The target is the ribosomal silencing factor RsfS from Chloroflexota.

Target sequence: MNKLENSNSLDLSRRIVDIASDQKADDILLLDVRSQIYYTDFLVFFSMDTDRQINAVVRDIESQLKANGNTLYTKEGLAENGWVVMDFFDVIVHIFKPEVREIYQLEKFFEFGTELVRMI

Starting nanobody, numbered sequentially along the chain: QVQLQESGGGLVQAGGSLRLSCAASGSTSSILLNGWYRQAPGKEREQVAGISDNDVTGYADSVKGRFTISRDNDTVYLQMNSLKPEDTAVYYCAALVPRGGSSSMPIAYWGQGTQVTVSS

Folding the sequences together gives this model.
Amino acid sequence: MNKLENSNSLDLSRRIVDIASDQKADDILLLDVRSQIYYTDFLVFFSMDTDRQINAVVRDIESQLKANGNTLYTKEGLAENGWVVMDFFDVIVHIFKPEVREIYQLEKFFEFGTELVRMI
Amino acid sequence: QVQLQESGGGLVQAGGSLRLSCAASGSTSSILLNGWYRQAPGKEREQVAGISDNDVTGYADSVKGRFTISRDNDTVYLQMNSLKPEDTAVYYCAALVPRGGSSSMPIAYWGQGTQVTVSS
């Protein structure tokens, strides 16, 4: 259940939240999903208004995490479609435009996960 | 593509039991999560139970101890015991499915819903 209380993936997920917050992301949500699913440990959701903002935060997250030895496994989606995913194995980051986030409501599938951070 | 069909709803007296079924058809081999949701008139849809592809279950506090989610092949069940009038709602099953083999950017599928009415 708990991979490690001070695991790199929890620290990684908190670092991603900090980067998103510094980039003025809206509606930041960090969920611990280890009790629900096997394919990842943490989900990070946040919203950005424009393609430029999404692309900037993606570059910033990738660059800062790579400098810390955390290599991106995959990146999917396009900023112009309003949904980009960054997969770091034990942490998956969902970046949405607000209107696309409202349509998909993906976080409703994880309501039984533990909410560690919520920033409006 | 995945299609979901609910059955087993109906009218029951308080204290009674119902078993809902959700039959999945189509490309079902990779479902990540199944869930049961409900929506009463004038209220938001809420998750009542979920089951992961590794059979980890979760329940809303309002139904814990009374409802049980289970899965047998492509059919997901919700056993509802000790029903109360406040359980009256349309019940929907849902499935979260990988998109193009990717679990990090999934697609949600929903059934049409089945009415459950609990009389006092």

Every structure and binding outcome described here is a computed prediction, not a measurement.

## Trial 1

In the binder's CDR3, S104 rests against target D87 and I92, and P106 against target L106. What does S104->A + P106->W do to the starting design?

Prediction: Predicted affinity increases greatly, and this design becomes the incumbent. A104 keeps I92 and forms a backbone hydrogen bond to target E76. W106 reaches target Y39, L43, I92, L106 and F110. Its broad ring probably covers a hydrophobic patch that proline cannot span, though the two swaps share the credit.

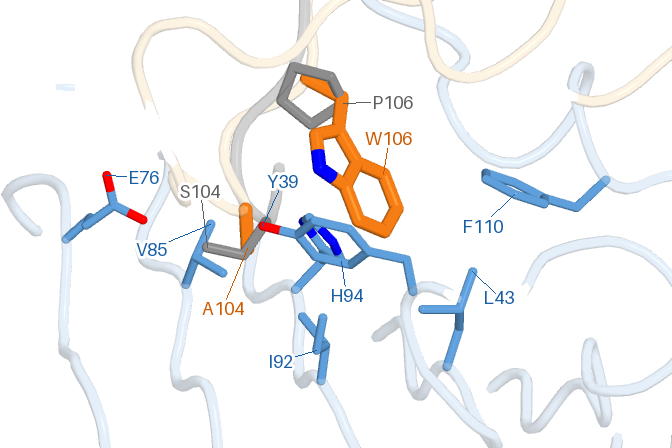
S104->A + P106->W near target Y39, E76, I92 and F110, with old side chains gray, new ones orange and target residues blue. Throughout, dashed lines are the polar contacts of just the one model drawn; the text follows the consensus of the predictions, so the two can differ.

## Trial 2

Binder S103 hydrogen-bonds to target E76 and, through its backbone, to Y39, while W106 covers the hydrophobic patch. How does S103->L + W106->I fare?

Prediction: The pair is predicted to be strongly deleterious, and the incumbent stays. No reliable pose emerges. Leucine lacks serine's hydroxyl and isoleucine is much smaller than tryptophan, so either could be responsible.

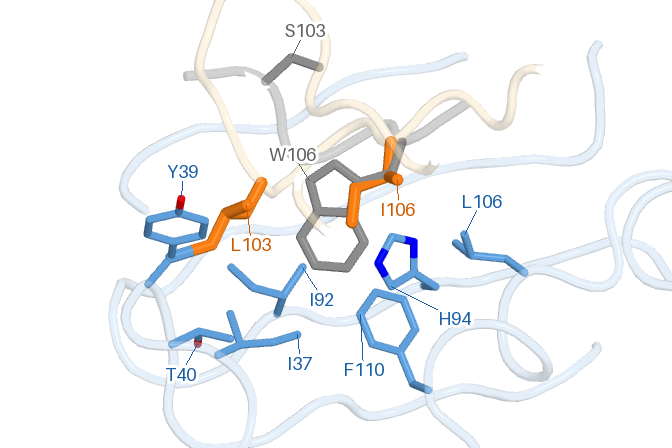
S103->L + W106->I with target Y39, I92, L106 and F110.

## Trial 3

In CDR2, N54 lies against target Y38 and V56 against Q36; R99 in CDR3 has no lasting contact. What follows from N54->D + V56->R + R99->P?

Prediction: Predicted affinity increases, and all three swaps are carried forward. R56 hydrogen-bonds to the backbone of target R34 and I37 and lies along Q36, I37 and Y38. D54 and P99 only graze the target. Arginine's reach and hydrogen-bond donors suit an exposed loop backbone, making it the likeliest contributor.

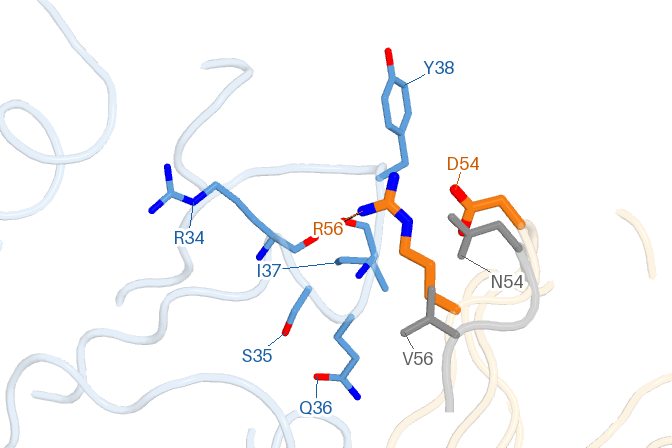
V56->R and N54->D beside the target loop from R34 to Y38.

## Trial 4

Binder S52 touches target I37, R56 holds the R34 to Y38 loop, and A108 in CDR3 meets F109. What is the effect of S52->H + R56->V + A108->M?

Prediction: Predicted affinity decreases sharply, so the swaps are dropped. H52 bonds to the backbone of target Q36, and M108 adds target Y104 and L106, but V56 makes no stable contact. Losing arginine's hold on the loop plausibly outweighs the additions.

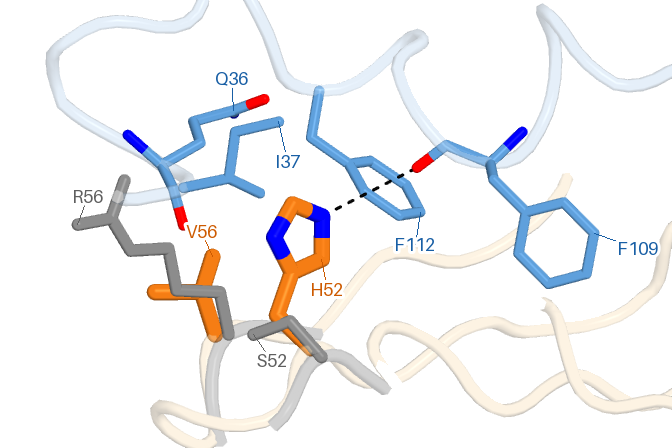
R56->V and S52->H near target Q36 and I37, with the old binder laid onto the new pose.

## Trial 5

In CDR3, A95 only brushes target F109, while W106 now sits against target Y39, W83, V85 and H94. What happens with A95->M + W106->A?

Prediction: A large decrease in affinity is predicted, and the incumbent stands. M95 still hardly reaches F109, and A106 merely skims target W83 and L106. A methyl group probably leaves most of the tryptophan's patch uncovered.

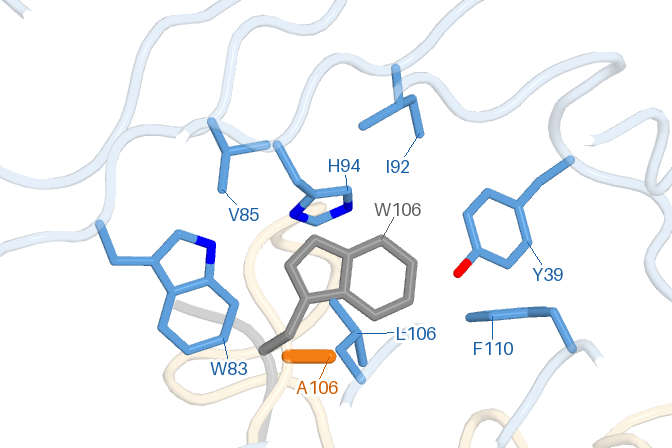
W106->A among target Y39, W83, V85 and H94.

## Trial 6

Binder S52 lies against target I37, and A95 is at the fringe of F109. How does S52->I + A95->P compare with the incumbent?

Prediction: It is predicted to be highly deleterious and is set aside. With no dependable pose, contacts cannot explain the result. Isoleucine may crowd the target loop, or proline may distort the strand leading into CDR3.

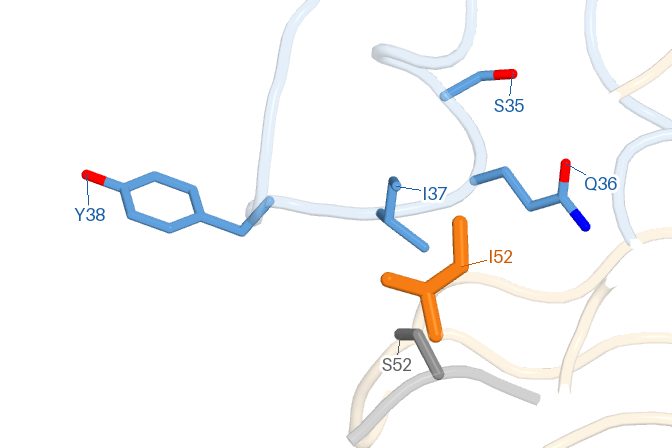
S52->I near target Q36, I37 and Y38, with the variant laid onto the earlier design's pose.

## Trial 7

Binder R56 bonds to the backbone of target R34 and I37, and L96 in CDR3 nestles against target L106, F109 and F110. What does R56->D + L96->Y do?

Prediction: Predicted affinity decreases steeply, leaving the incumbent in place. The complex cannot be modelled with confidence. Aspartate cannot donate hydrogen bonds to backbone carbonyls, and tyrosine may be too large for leucine's niche.

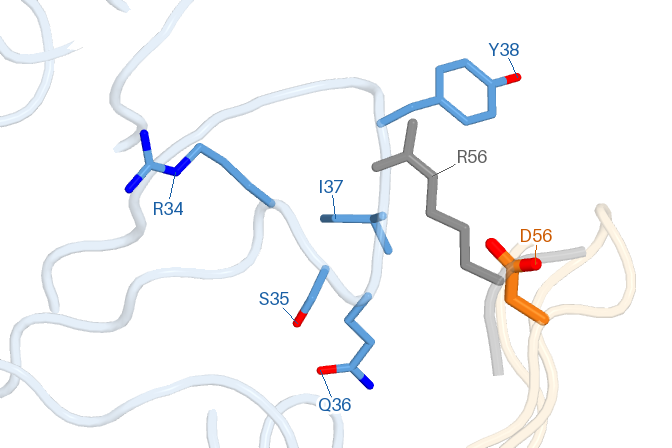
R56->D beside target R34, Q36, I37 and Y38.

## Trial 8

Binder S52 contacts target I37, and M105 in CDR3 lies across E76, G77, W83 and V85. What comes of S52->W + M105->K?

Prediction: The swaps are predicted to be very deleterious and are discarded; no convincing pose forms. Although E76 is nearby, lysine would bring a charge onto the nonpolar W83 and V85. Tryptophan may also overfill position 52.

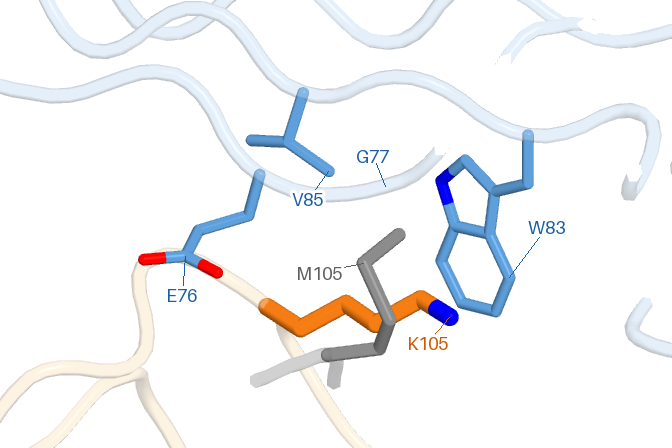
M105->K with target E76, G77, W83 and V85.

## Trial 9

In CDR2, G50 scarcely reaches target F112, and S52 meets I37. How does G50->R + S52->V fare?

Prediction: Predicted affinity decreases markedly, and the incumbent remains. R50 forms a salt bridge with target E111 and bonds to the backbone of K108, but the pose shifts. V52 now meets F109, and the binder's framework Q47 loses E111 and F112. The salt bridge seems to come at the cost of the wider fit.

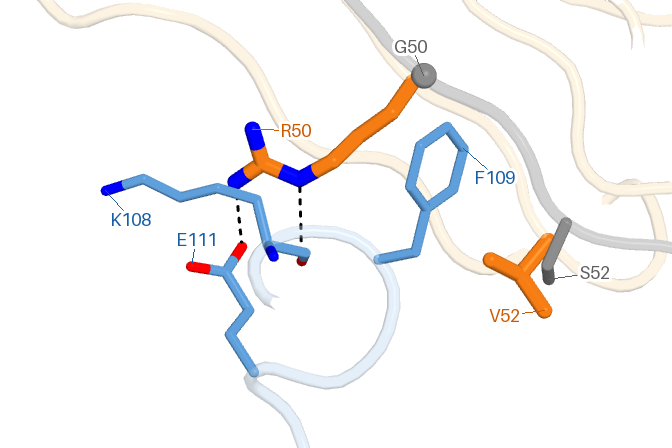
G50->R + S52->V near target K108, F109 and E111, with the old binder laid onto the new pose.

## Trial 10

In CDR1, L32 rests on target I37 and Y39, and L33 on F109 and F110. What is expected of L32->I + L33->Q?

Prediction: The pair is predicted to be deleterious and is not kept. I32 retains only Y39. Q33 bonds to the backbone of F109 but no longer presses against either phenylalanine, suggesting that nonpolar contact is worth more here than a hydrogen bond.

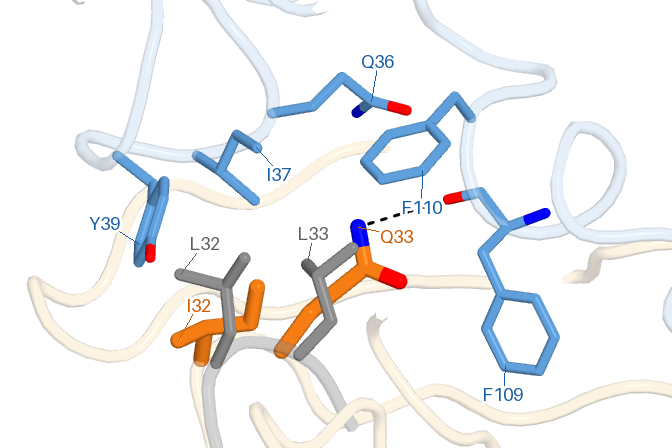
L32->I + L33->Q with target I37, Y39, F109 and F110.

## Trial 11

G50 and G58 in CDR2 both lie just at the edge of target F112. What does G50->Y + G58->W bring?

Prediction: It brings a large decrease in predicted affinity, so the incumbent holds. Both rings reach F112, and Y50 also bonds to the backbone of target Q36. However, binder L32 loses I37, L33 loses F109 and Q47 loses F112. The added bulk probably displaces existing contacts.

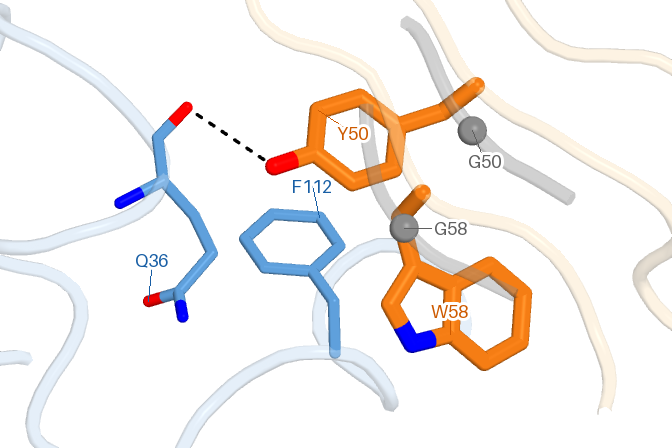
G50->Y + G58->W near target Q36 and F112.

## Trial 12

N34 in CDR1 has no persistent target contact, and A108 in CDR3 touches target F109. What results from N34->M + A108->P?

Prediction: The pair is predicted to be beneficial and gives the new incumbent. P108 meets target Y104 as well as F109, and binder S103 and A104 regain hydrogen bonds to E76, although W106 loses W83 and H94. Proline may steady CDR3 while fitting against the aromatic rings. M34 stays off the target, but could help indirectly.

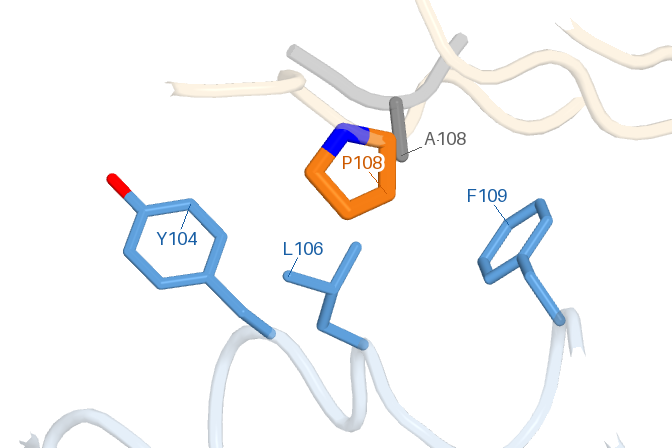
A108->P with target Y104, L106 and F109.

## Trial 13

In CDR3, A94 touches target F109, and L96 contacts target L106, F109 and F110. How does A94->L + L96->V turn out?

Prediction: Predicted affinity decreases heavily, with no trustworthy pose, and the swaps are dropped. Both stay hydrophobic, so shape may be the issue: leucine could crowd F109, while valine could fall short of its partners.

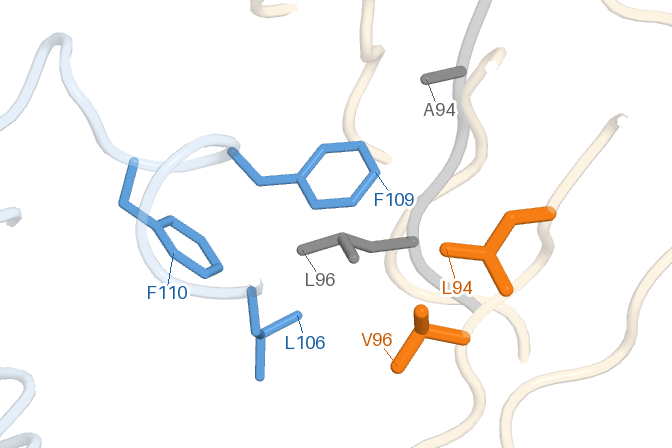
A94->L + L96->V with target L106, F109 and F110.

## Trial 14

Binder R56 runs along the target loop from R34 to Y38, and S103 hydrogen-bonds to E76. What does R56->S + S103->E do?

Prediction: The change is predicted to be deleterious, and the incumbent is retained. S56 barely reaches target S35 and Q36. E103 makes backbone hydrogen bonds to Y39 and E76 and touches Y73, but sits near the like charge of target D87. Lost loop contacts and repulsion may both contribute.

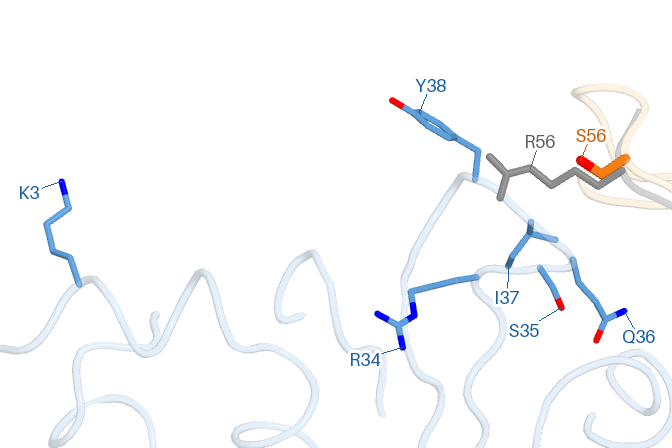
R56->S beside target R34, S35, Q36, I37 and Y38.

## Trial 15

Binder R56 grips the same loop, and W106 contacts target Y39, L43, I92 and F110. What happens when R56->V + W106->P restores both starting residues?

Prediction: Predicted affinity decreases greatly, so the incumbent stays. V56 has no lasting contact, and binder S52 loses its bond to the Q36 backbone. P106 touches target W83, H94 and L106 instead of tryptophan's partners. This supports the value of the two large side chains without separating their shares.

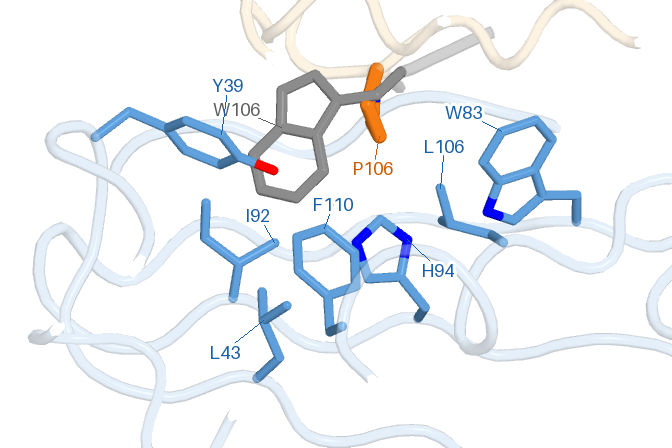
W106->P among target Y39, L43, W83, I92 and F110.

## Trial 16

Y59 in CDR2 grazes target F112, and binder P108 sits against target Y104 and F109. What is the effect of Y59->W + P108->V?

Prediction: A decrease in affinity is predicted, and neither swap is kept. W59 still only grazes F112. V108 loses Y104, and the bonds from binder S103 and A104 to E76 disappear. Those contacts appeared alongside proline, consistent with its shaping CDR3.

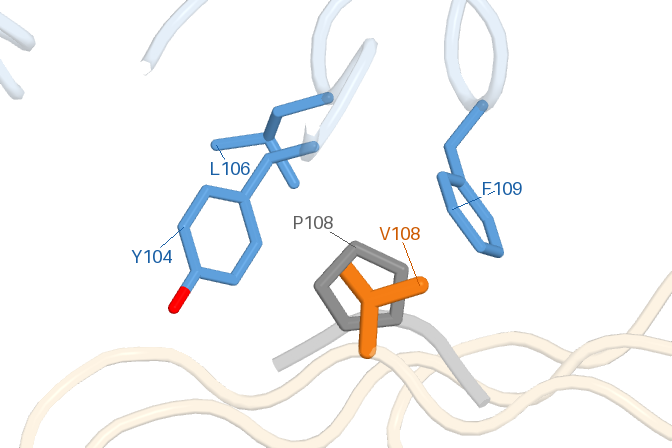
P108->V with target Y104, L106 and F109.

## Trial 17

Binder L33 contacts target F109 and F110, while S52 touches I37 and bonds to the backbone of Q36. How does L33->F + S52->G fare?

Prediction: The pair is predicted to be neutral, and the incumbent is unchanged. F33 keeps only F109 and G52 makes little contact, but binder D53 gains target I37 and Y38, including a hydrogen bond to the Y38 backbone. Gains and losses appear to balance.

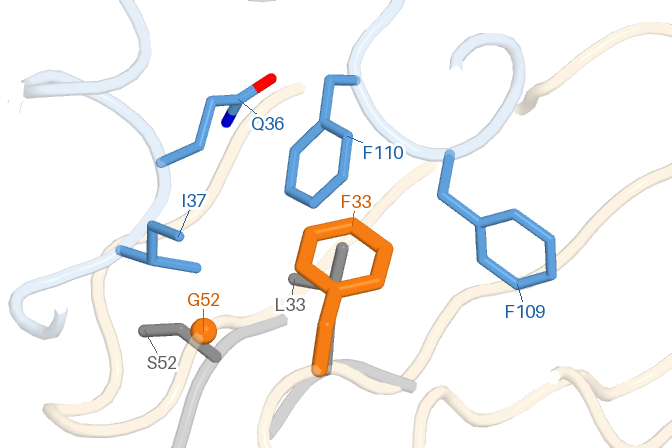
L33->F + S52->G near target Q36, I37, F109 and F110.

## What the target wants

The best design is the incumbent from trial 12, with predicted affinity far above the start and a confidently modelled interface. It carries N34->M + N54->D + V56->R + R99->P + S104->A + P106->W + A108->P.

Final sequence: QVQLQESGGGLVQAGGSLRLSCAASGSTSSILLMGWYRQAPGKEREQVAGISDDDRTGYADSVKGRFTISRDNDTVYLQMNSLKPEDTAVYYCAALVPPGGSSAMWIPYWGQGTQVTVSS

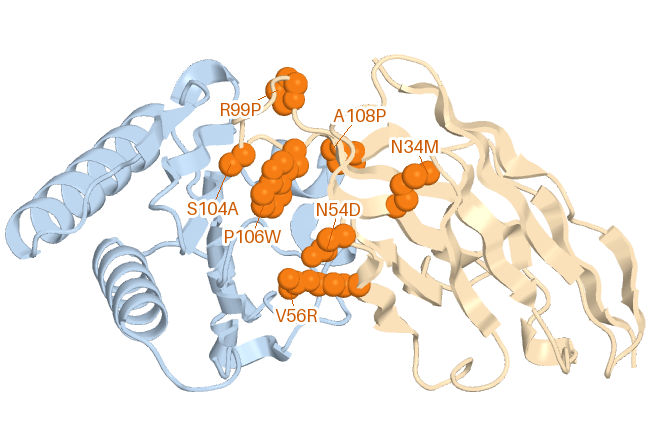
The whole final complex, with the target pale blue, the binder pale orange and side chains that differ from the start as orange spheres.

Because swaps always come in groups, single-position preferences are inferences. The predictions favor a large aromatic, tryptophan, at binder position 106 to cover target Y39, L43, I92 and F110. Beside it, they favor nonpolar M105 over target W83 and V85, and small S103 and A104 bonding to E76. At binder position 56, they favor a long hydrogen-bond donor, arginine, for the backbone of target R34 and I37.

Target F109 and its neighbors call for closely fitted nonpolar side chains: binder L33, A94, L96 and P108, supported by framework Y37 and W110. Binder L32 covers target I37 and Y39, while Q47 holds E111 and F112.

The predictions disfavor shortening binder residues 56 or 106, enlarging 50, 52, 58 or 95, resizing 94 and 96, and placing charge at 103 or 105. Added contacts tend not to pay when they displace those already holding the binder in position.